The target is bS6, a protein of the small ribosomal subunit, here from Alphaproteobacteria. The site spans a helix, a stretch of strand, and a loop leading into a later helix. The binder is a nanobody, numbered sequentially along its chain.

Target sequence: MNCYETVFIARQDLSPTQVDALIDRYKKIMNDFKGKTSKTEYWGLKKFSYPINKSERGHYALLSIEAPAEAIHEMERQMRLSEDVLRYMTVRVDGVDSSSPSVMMKYVKNNYGAYGPTGPANNIVE

Starting nanobody: DVQLQESGGGLVQAGGSLRLSCAASGSSVSDITIGWWRQAPGKEREFVARIYDGTYTKLADSVKGRFTISIDSAENTLALQMNRLKPEDTAVYYCFAFDDDNYWGQGTQVTVSS

All structures and binding effects here are computed, not measured, and may be mistaken.

## Mutant 1: positions 33 and 50

Changing Thr33 to Leu in CDR1 and Arg50 to Leu in CDR2 is expected to weaken binding. In the starting design, Thr33 hydrogen-bonds to the backbone of target Tyr42, and Arg50 forms a salt bridge with target Asp20. Leucine's side chain can do neither, and the mutant finds no reliable pose.

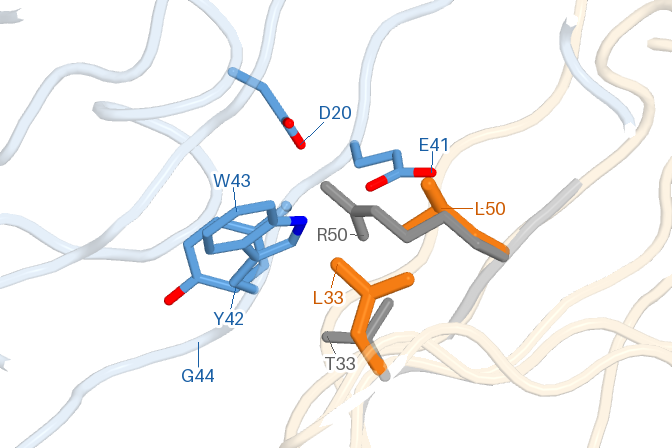
Thr33 to Leu and Arg50 to Leu, laid onto the earlier pose, with old side chains gray, new ones orange, and target residues including Asp20 and Tyr42 blue. Each close-up shows one of several predicted models, with close polar atoms joined by dashes; a bond that most other predictions lack is treated as absent in the text.

## Mutant 2: positions 33 and 56

Thr33 to Gln with Tyr56 to Trp in CDR2 likely disfavors complex formation. Glutamine may be too long to reproduce threonine's bond to the target strand, and tryptophan may crowd target Pro16, where Tyr56 rests. The docking becomes uncertain, and either edit could be responsible.

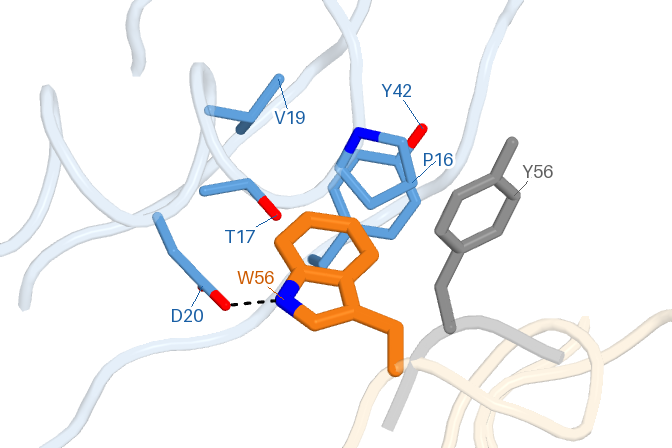
Tyr56 to Trp, near target Pro16, Asp20 and Tyr42.

## Mutant 3: position 98

Should Phe98 to Lys be adopted in CDR3, the model has the target held more weakly. Phe98 lies against target Trp43 and Met105. A flexible, charged side chain probably suits that greasy patch poorly, and no clear binding mode emerges.

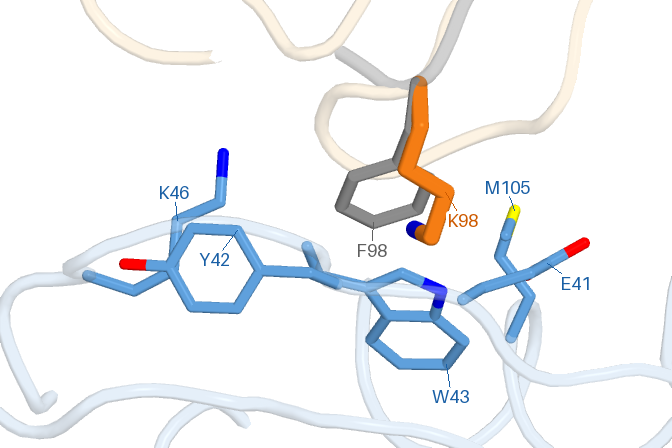
Phe98 to Lys, laid onto the earlier pose, near target Trp43 and Met105.

## Mutant 4: position 99

As a result of Asp99 to Gly in CDR3, predicted affinity increases. Asp99 only grazes target Lys46, whereas the Gly99 backbone hydrogen-bonds to target Lys46 and Tyr115. Losing the side chain plausibly lets the loop move closer.

Framework Trp37 also shifts from target Lys39 and Ser98 to Ser99, Ser100 and Pro101, while binder Lys58 loses its salt bridge with target Asp24. This mutant becomes the current lead.

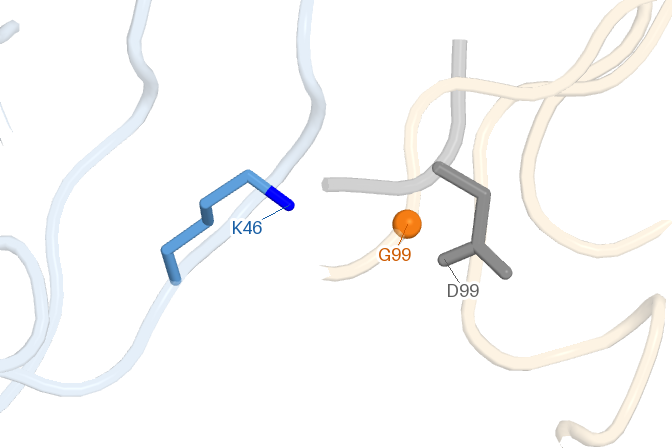
Asp99 to Gly, beside target Lys46.

## Mutant 5: positions 55 and 102

Thr55 to Ser in CDR2 with Asn102 to Ile in CDR3 is expected to leave binding about as is. Neither residue at 55 keeps in touch with the target. Position 102 trades a hydrogen bond to the backbone of target Ser102 for packing against target Pro101. Binder Phe96 leaves that proline, and the binder's Asp100 backbone gains a bond to target Lys109. These exchanges seem to cancel, and neither edit is kept.

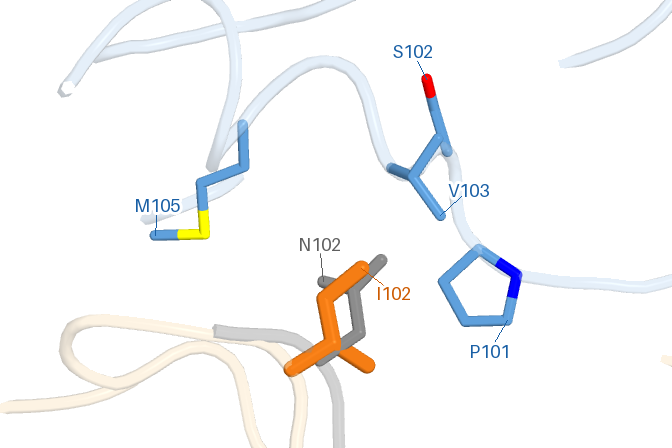
Asn102 to Ile, near target Pro101 and Ser102.

## Mutant 6: position 99

Gly99 to Gln likely disfavors complex formation strongly. The backbone bonds to target Lys46 and Tyr115 give way to an unresolved pose. Since glycine also outperforms aspartate, this spot probably lacks room for a sizable side chain, or needs glycine's backbone flexibility.

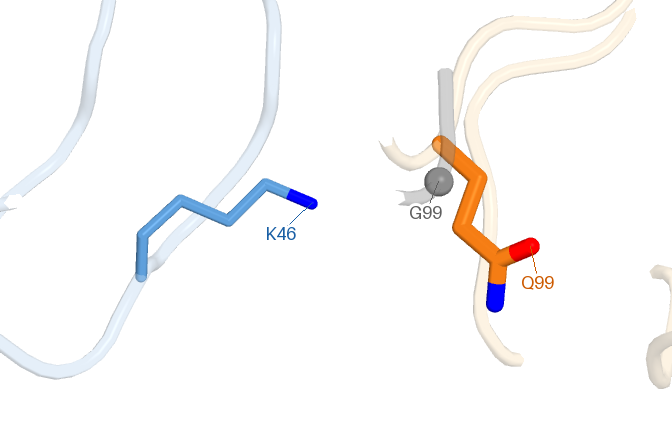
Gly99 to Gln, beside target Lys46.

## Mutant 7: position 98

With Phe98 to Asn, the target is predicted to be held more weakly. In the current lead, the ring touches target Glu41, Trp43, Pro101 and Met105, bridging the strand and the later loop and helix. Small, polar asparagine presumably cannot cover that surface, and the binder's placement turns doubtful.

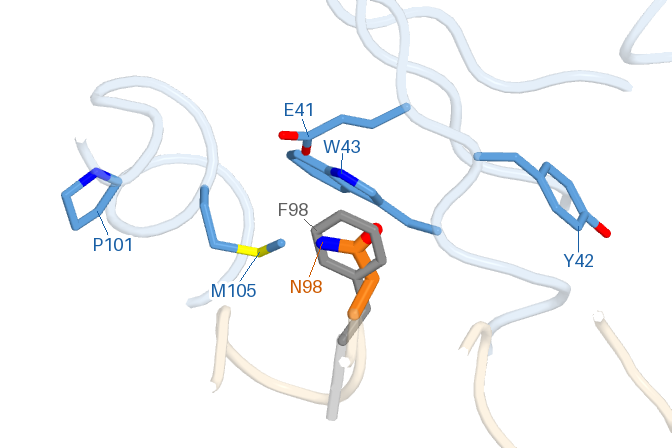
Phe98 to Asn, among target Glu41, Trp43, Pro101 and Met105.

## Mutant 8: position 98

As a result of Phe98 to Val, computed affinity drops sharply. Valine is hydrophobic, yet gives no dependable complex. Spanning target Trp43, Pro101 and Met105 appears to require the reach or flat face of the ring as well.

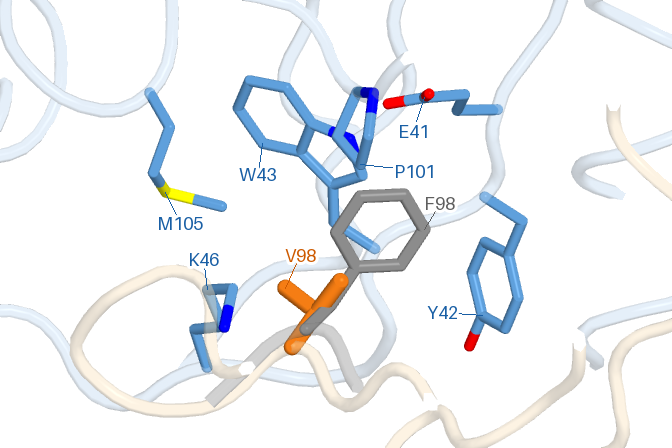
Phe98 to Val, near target Trp43, Pro101 and Met105.

## Mutant 9: positions 52 and 98

Tyr52 to Leu in CDR2 with Phe98 to Asp is expected to weaken binding greatly. Tyr52 sits against target Pro16, Tyr42 and Gly44 and hydrogen-bonds to the backbone of target Leu45. The pair removes both rings and puts a charge on the Trp43 patch, leaving no convincing pose. Earlier mutants implicate position 98, but the leucine's share is unknown.

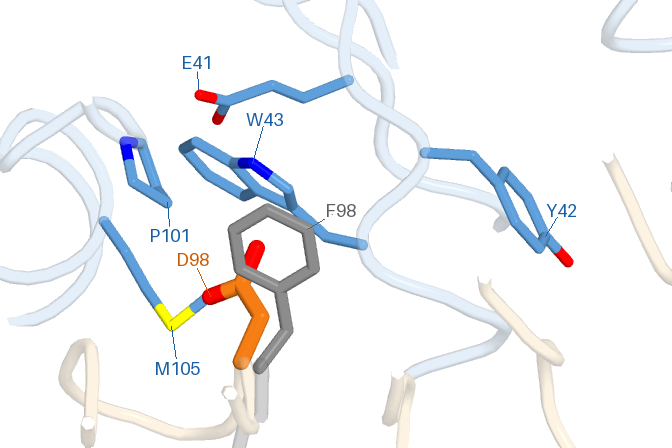
Phe98 to Asp, laid onto the earlier pose, near target Trp43 and Met105.

## Mutant 10: positions 53 and 102

Asp53 to Gly in CDR2 with Asn102 to Ile likely favors complex formation strongly. Position 53 makes no lasting target contact before or after, while Ile102 again swaps the bond to target Ser102 for contact with Pro101.

Elsewhere, binder Tyr56 gains a hydrogen bond to target Asp20, framework Arg45 bonds to the backbone of target Ser99, and binder Trp37 regains target Ser98. Binder Tyr52 loses target Pro16 and its bond to Leu45, and binder Phe96 leaves target Pro101.

Ile102 brings no net gain in mutant 5, so glycine may help by letting CDR2 resettle, though it is never tested alone. Both edits enter the current lead.

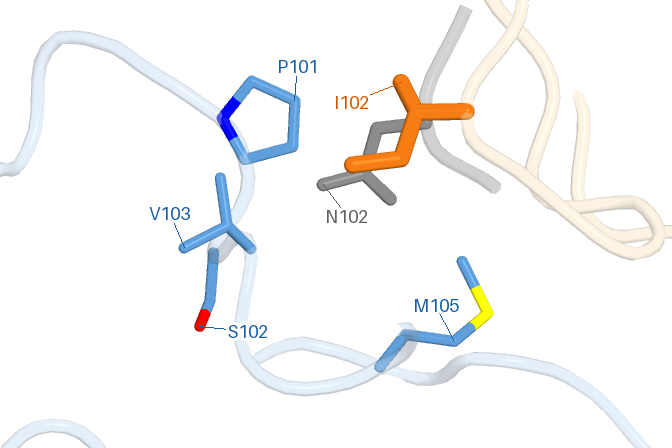
Asn102 to Ile, near target Pro101 and Met105.

## Mutant 11: positions 33 and 100

Should Thr33 to Asn and, in CDR3, Asp100 to Trp be adopted, the target is expected to be held far more weakly. Thr33 bonds to the target's Tyr42 backbone, and the Asp100 backbone bonds to target Lys109. The mutant cannot be placed reliably. Asparagine may have the wrong geometry, or tryptophan may fit badly among the nearby target lysines.

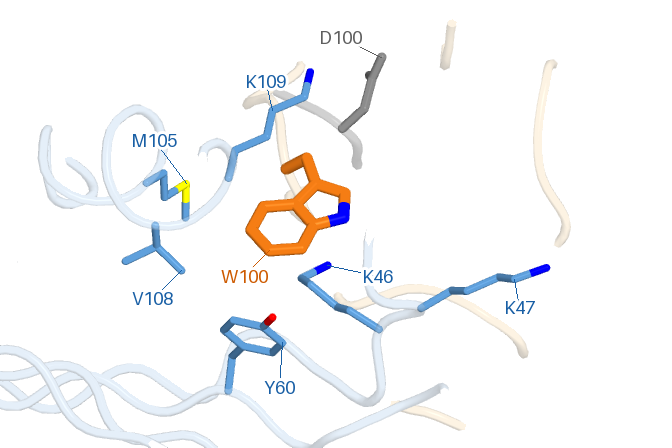
Asp100 to Trp, near target Lys46, Lys47 and Lys109.

## Mutant 12: positions 52 and 100

As a result of Tyr52 to Phe with Asp100 to Glu, modelled affinity increases. Phe52 keeps tyrosine's packing against target Tyr42, Gly44 and Leu45, and the hydroxyl it lacks has no target partner by this stage. Glu100 keeps the negative charge but loses the backbone bond, merely brushing target Met105 and Lys109.

Binder Phe98 gains contact with target Tyr42, although framework Glu44 comes close to the like-charged target Asp97. The contacts do not clearly explain the gain. Both edits are carried into the current lead.

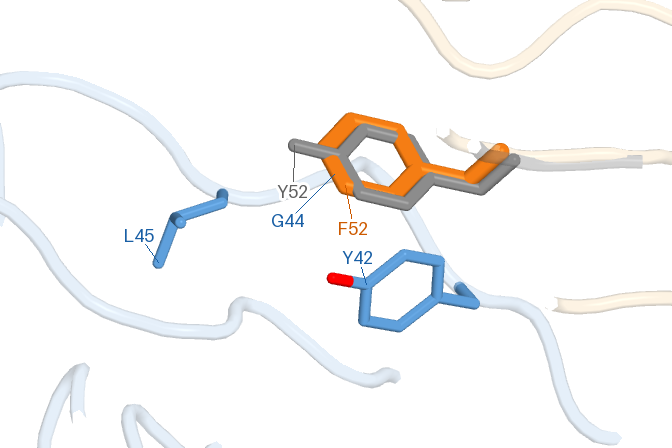
Tyr52 to Phe, against target Tyr42, Gly44 and Leu45.

## Mutant 13: positions 98 and 102

Phe98 to Ile with Ile102 to Leu is expected to weaken binding severely. Both original residues touch target Pro101, and Phe98 also covers target Tyr42, Trp43 and Met105. No trustworthy pose survives. Given the valine result, the missing ring is the likelier cause, though the edits are not separated.

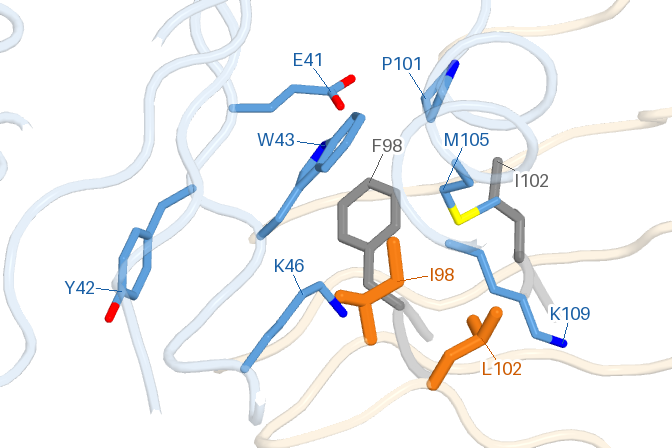
Phe98 to Ile and Ile102 to Leu, near target Trp43, Pro101 and Met105.

## Mutant 14: positions 52 and 100

Phe52 to Tyr with Glu100 to Ile likely disfavors complex formation by a wide margin, leaving the docking unsettled. Tyrosine fits against target Tyr42 and Gly44 in earlier leads, so suspicion falls on isoleucine. Glu100 makes little direct contact, but its charge may complement target Lys109 and the other lysines nearby.

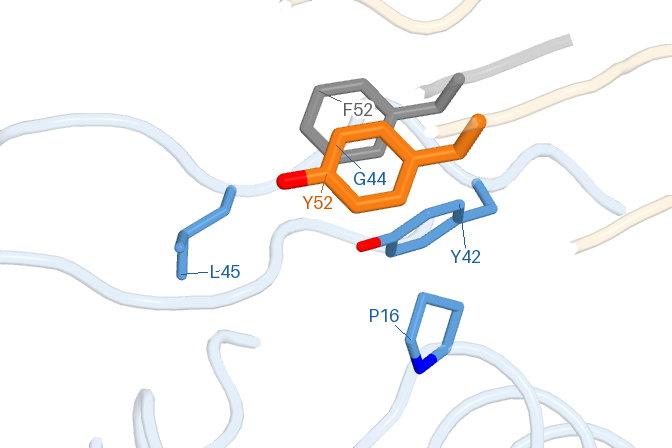
Phe52 to Tyr, near target Tyr42, Gly44 and Leu45.

## Mutant 15: positions 52 and 102

With Phe52 to Pro and Ile102 to Thr, the predicted hold on the target is much weaker. Proline removes the aromatic face lying on the target strand and may distort CDR2, while threonine offers target Pro101 less nonpolar surface. The model settles on no pose, and either edit may contribute.

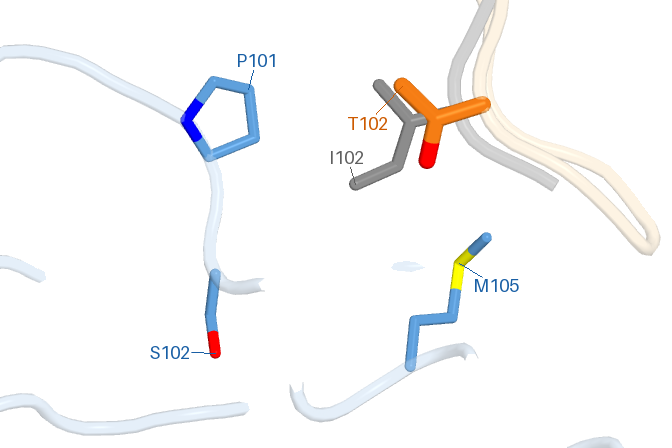
Ile102 to Thr, laid onto the earlier pose, near target Pro101.

## Mutant 16: positions 50 and 96

As a result of Arg50 to Glu with Phe96 to Trp in CDR3, predicted affinity falls steeply. Arg50 now only skims target Tyr42, and Phe96 has no persistent target contact, so lost contacts hardly explain the uncertain pose. Glutamate might repel target Asp20, or tryptophan might crowd the binder's own framework.

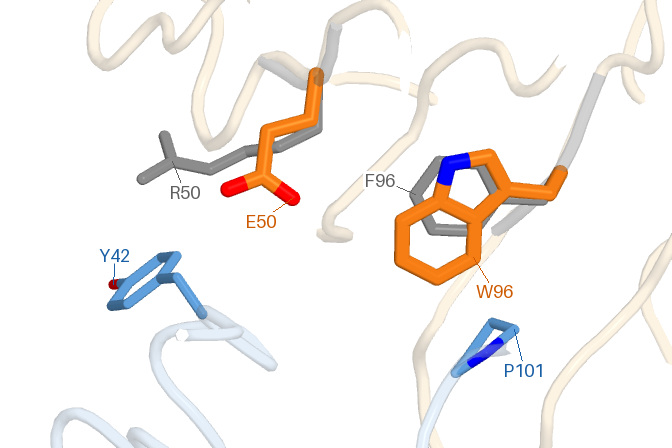
Arg50 to Glu and Phe96 to Trp, laid onto the earlier pose, near target Tyr42 and Pro101.

## The resulting design

The best design overall is mutant 12, which carries Tyr52 to Phe, Asp53 to Gly, Asp99 to Gly, Asp100 to Glu and Asn102 to Ile. It is predicted to bind far better than the start, with moderate confidence in its interface.

Final nanobody: DVQLQESGGGLVQAGGSLRLSCAASGSSVSDITIGWWRQAPGKEREFVARIFGGTYTKLADSVKGRFTISIDSAENTLALQMNRLKPEDTAVYYCFAFGEDIYWGQGTQVTVSS

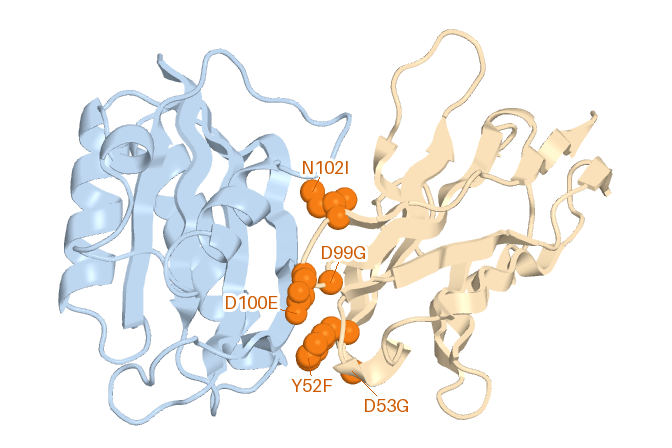
The whole final complex, target pale blue and binder pale orange, with side chains that differ from the start as orange spheres.

## What this target wants

The predictions most clearly favor phenylalanine at binder position 98, covering target Tyr42, Trp43, Pro101 and Met105, and glycine at 99, bonding through its backbone to target Lys46.

On evidence from paired edits, they also favor threonine at 33 for the target strand's backbone, an aromatic ring at 52, glycine at 53 alongside isoleucine at 102, and an acidic residue at 100. In the final model, binder Tyr56 and Lys58 hydrogen-bond to target Asp20 and Thr40, while framework Trp37, Arg45 and Trp104 hold the target loop from Ser98 to Pro101.

The predictions argue against polar, charged or aliphatic replacements at 98 and sizable side chains at 99. More tentatively, they discourage hydrophobic residues at 100 and replacing Thr33 or Arg50.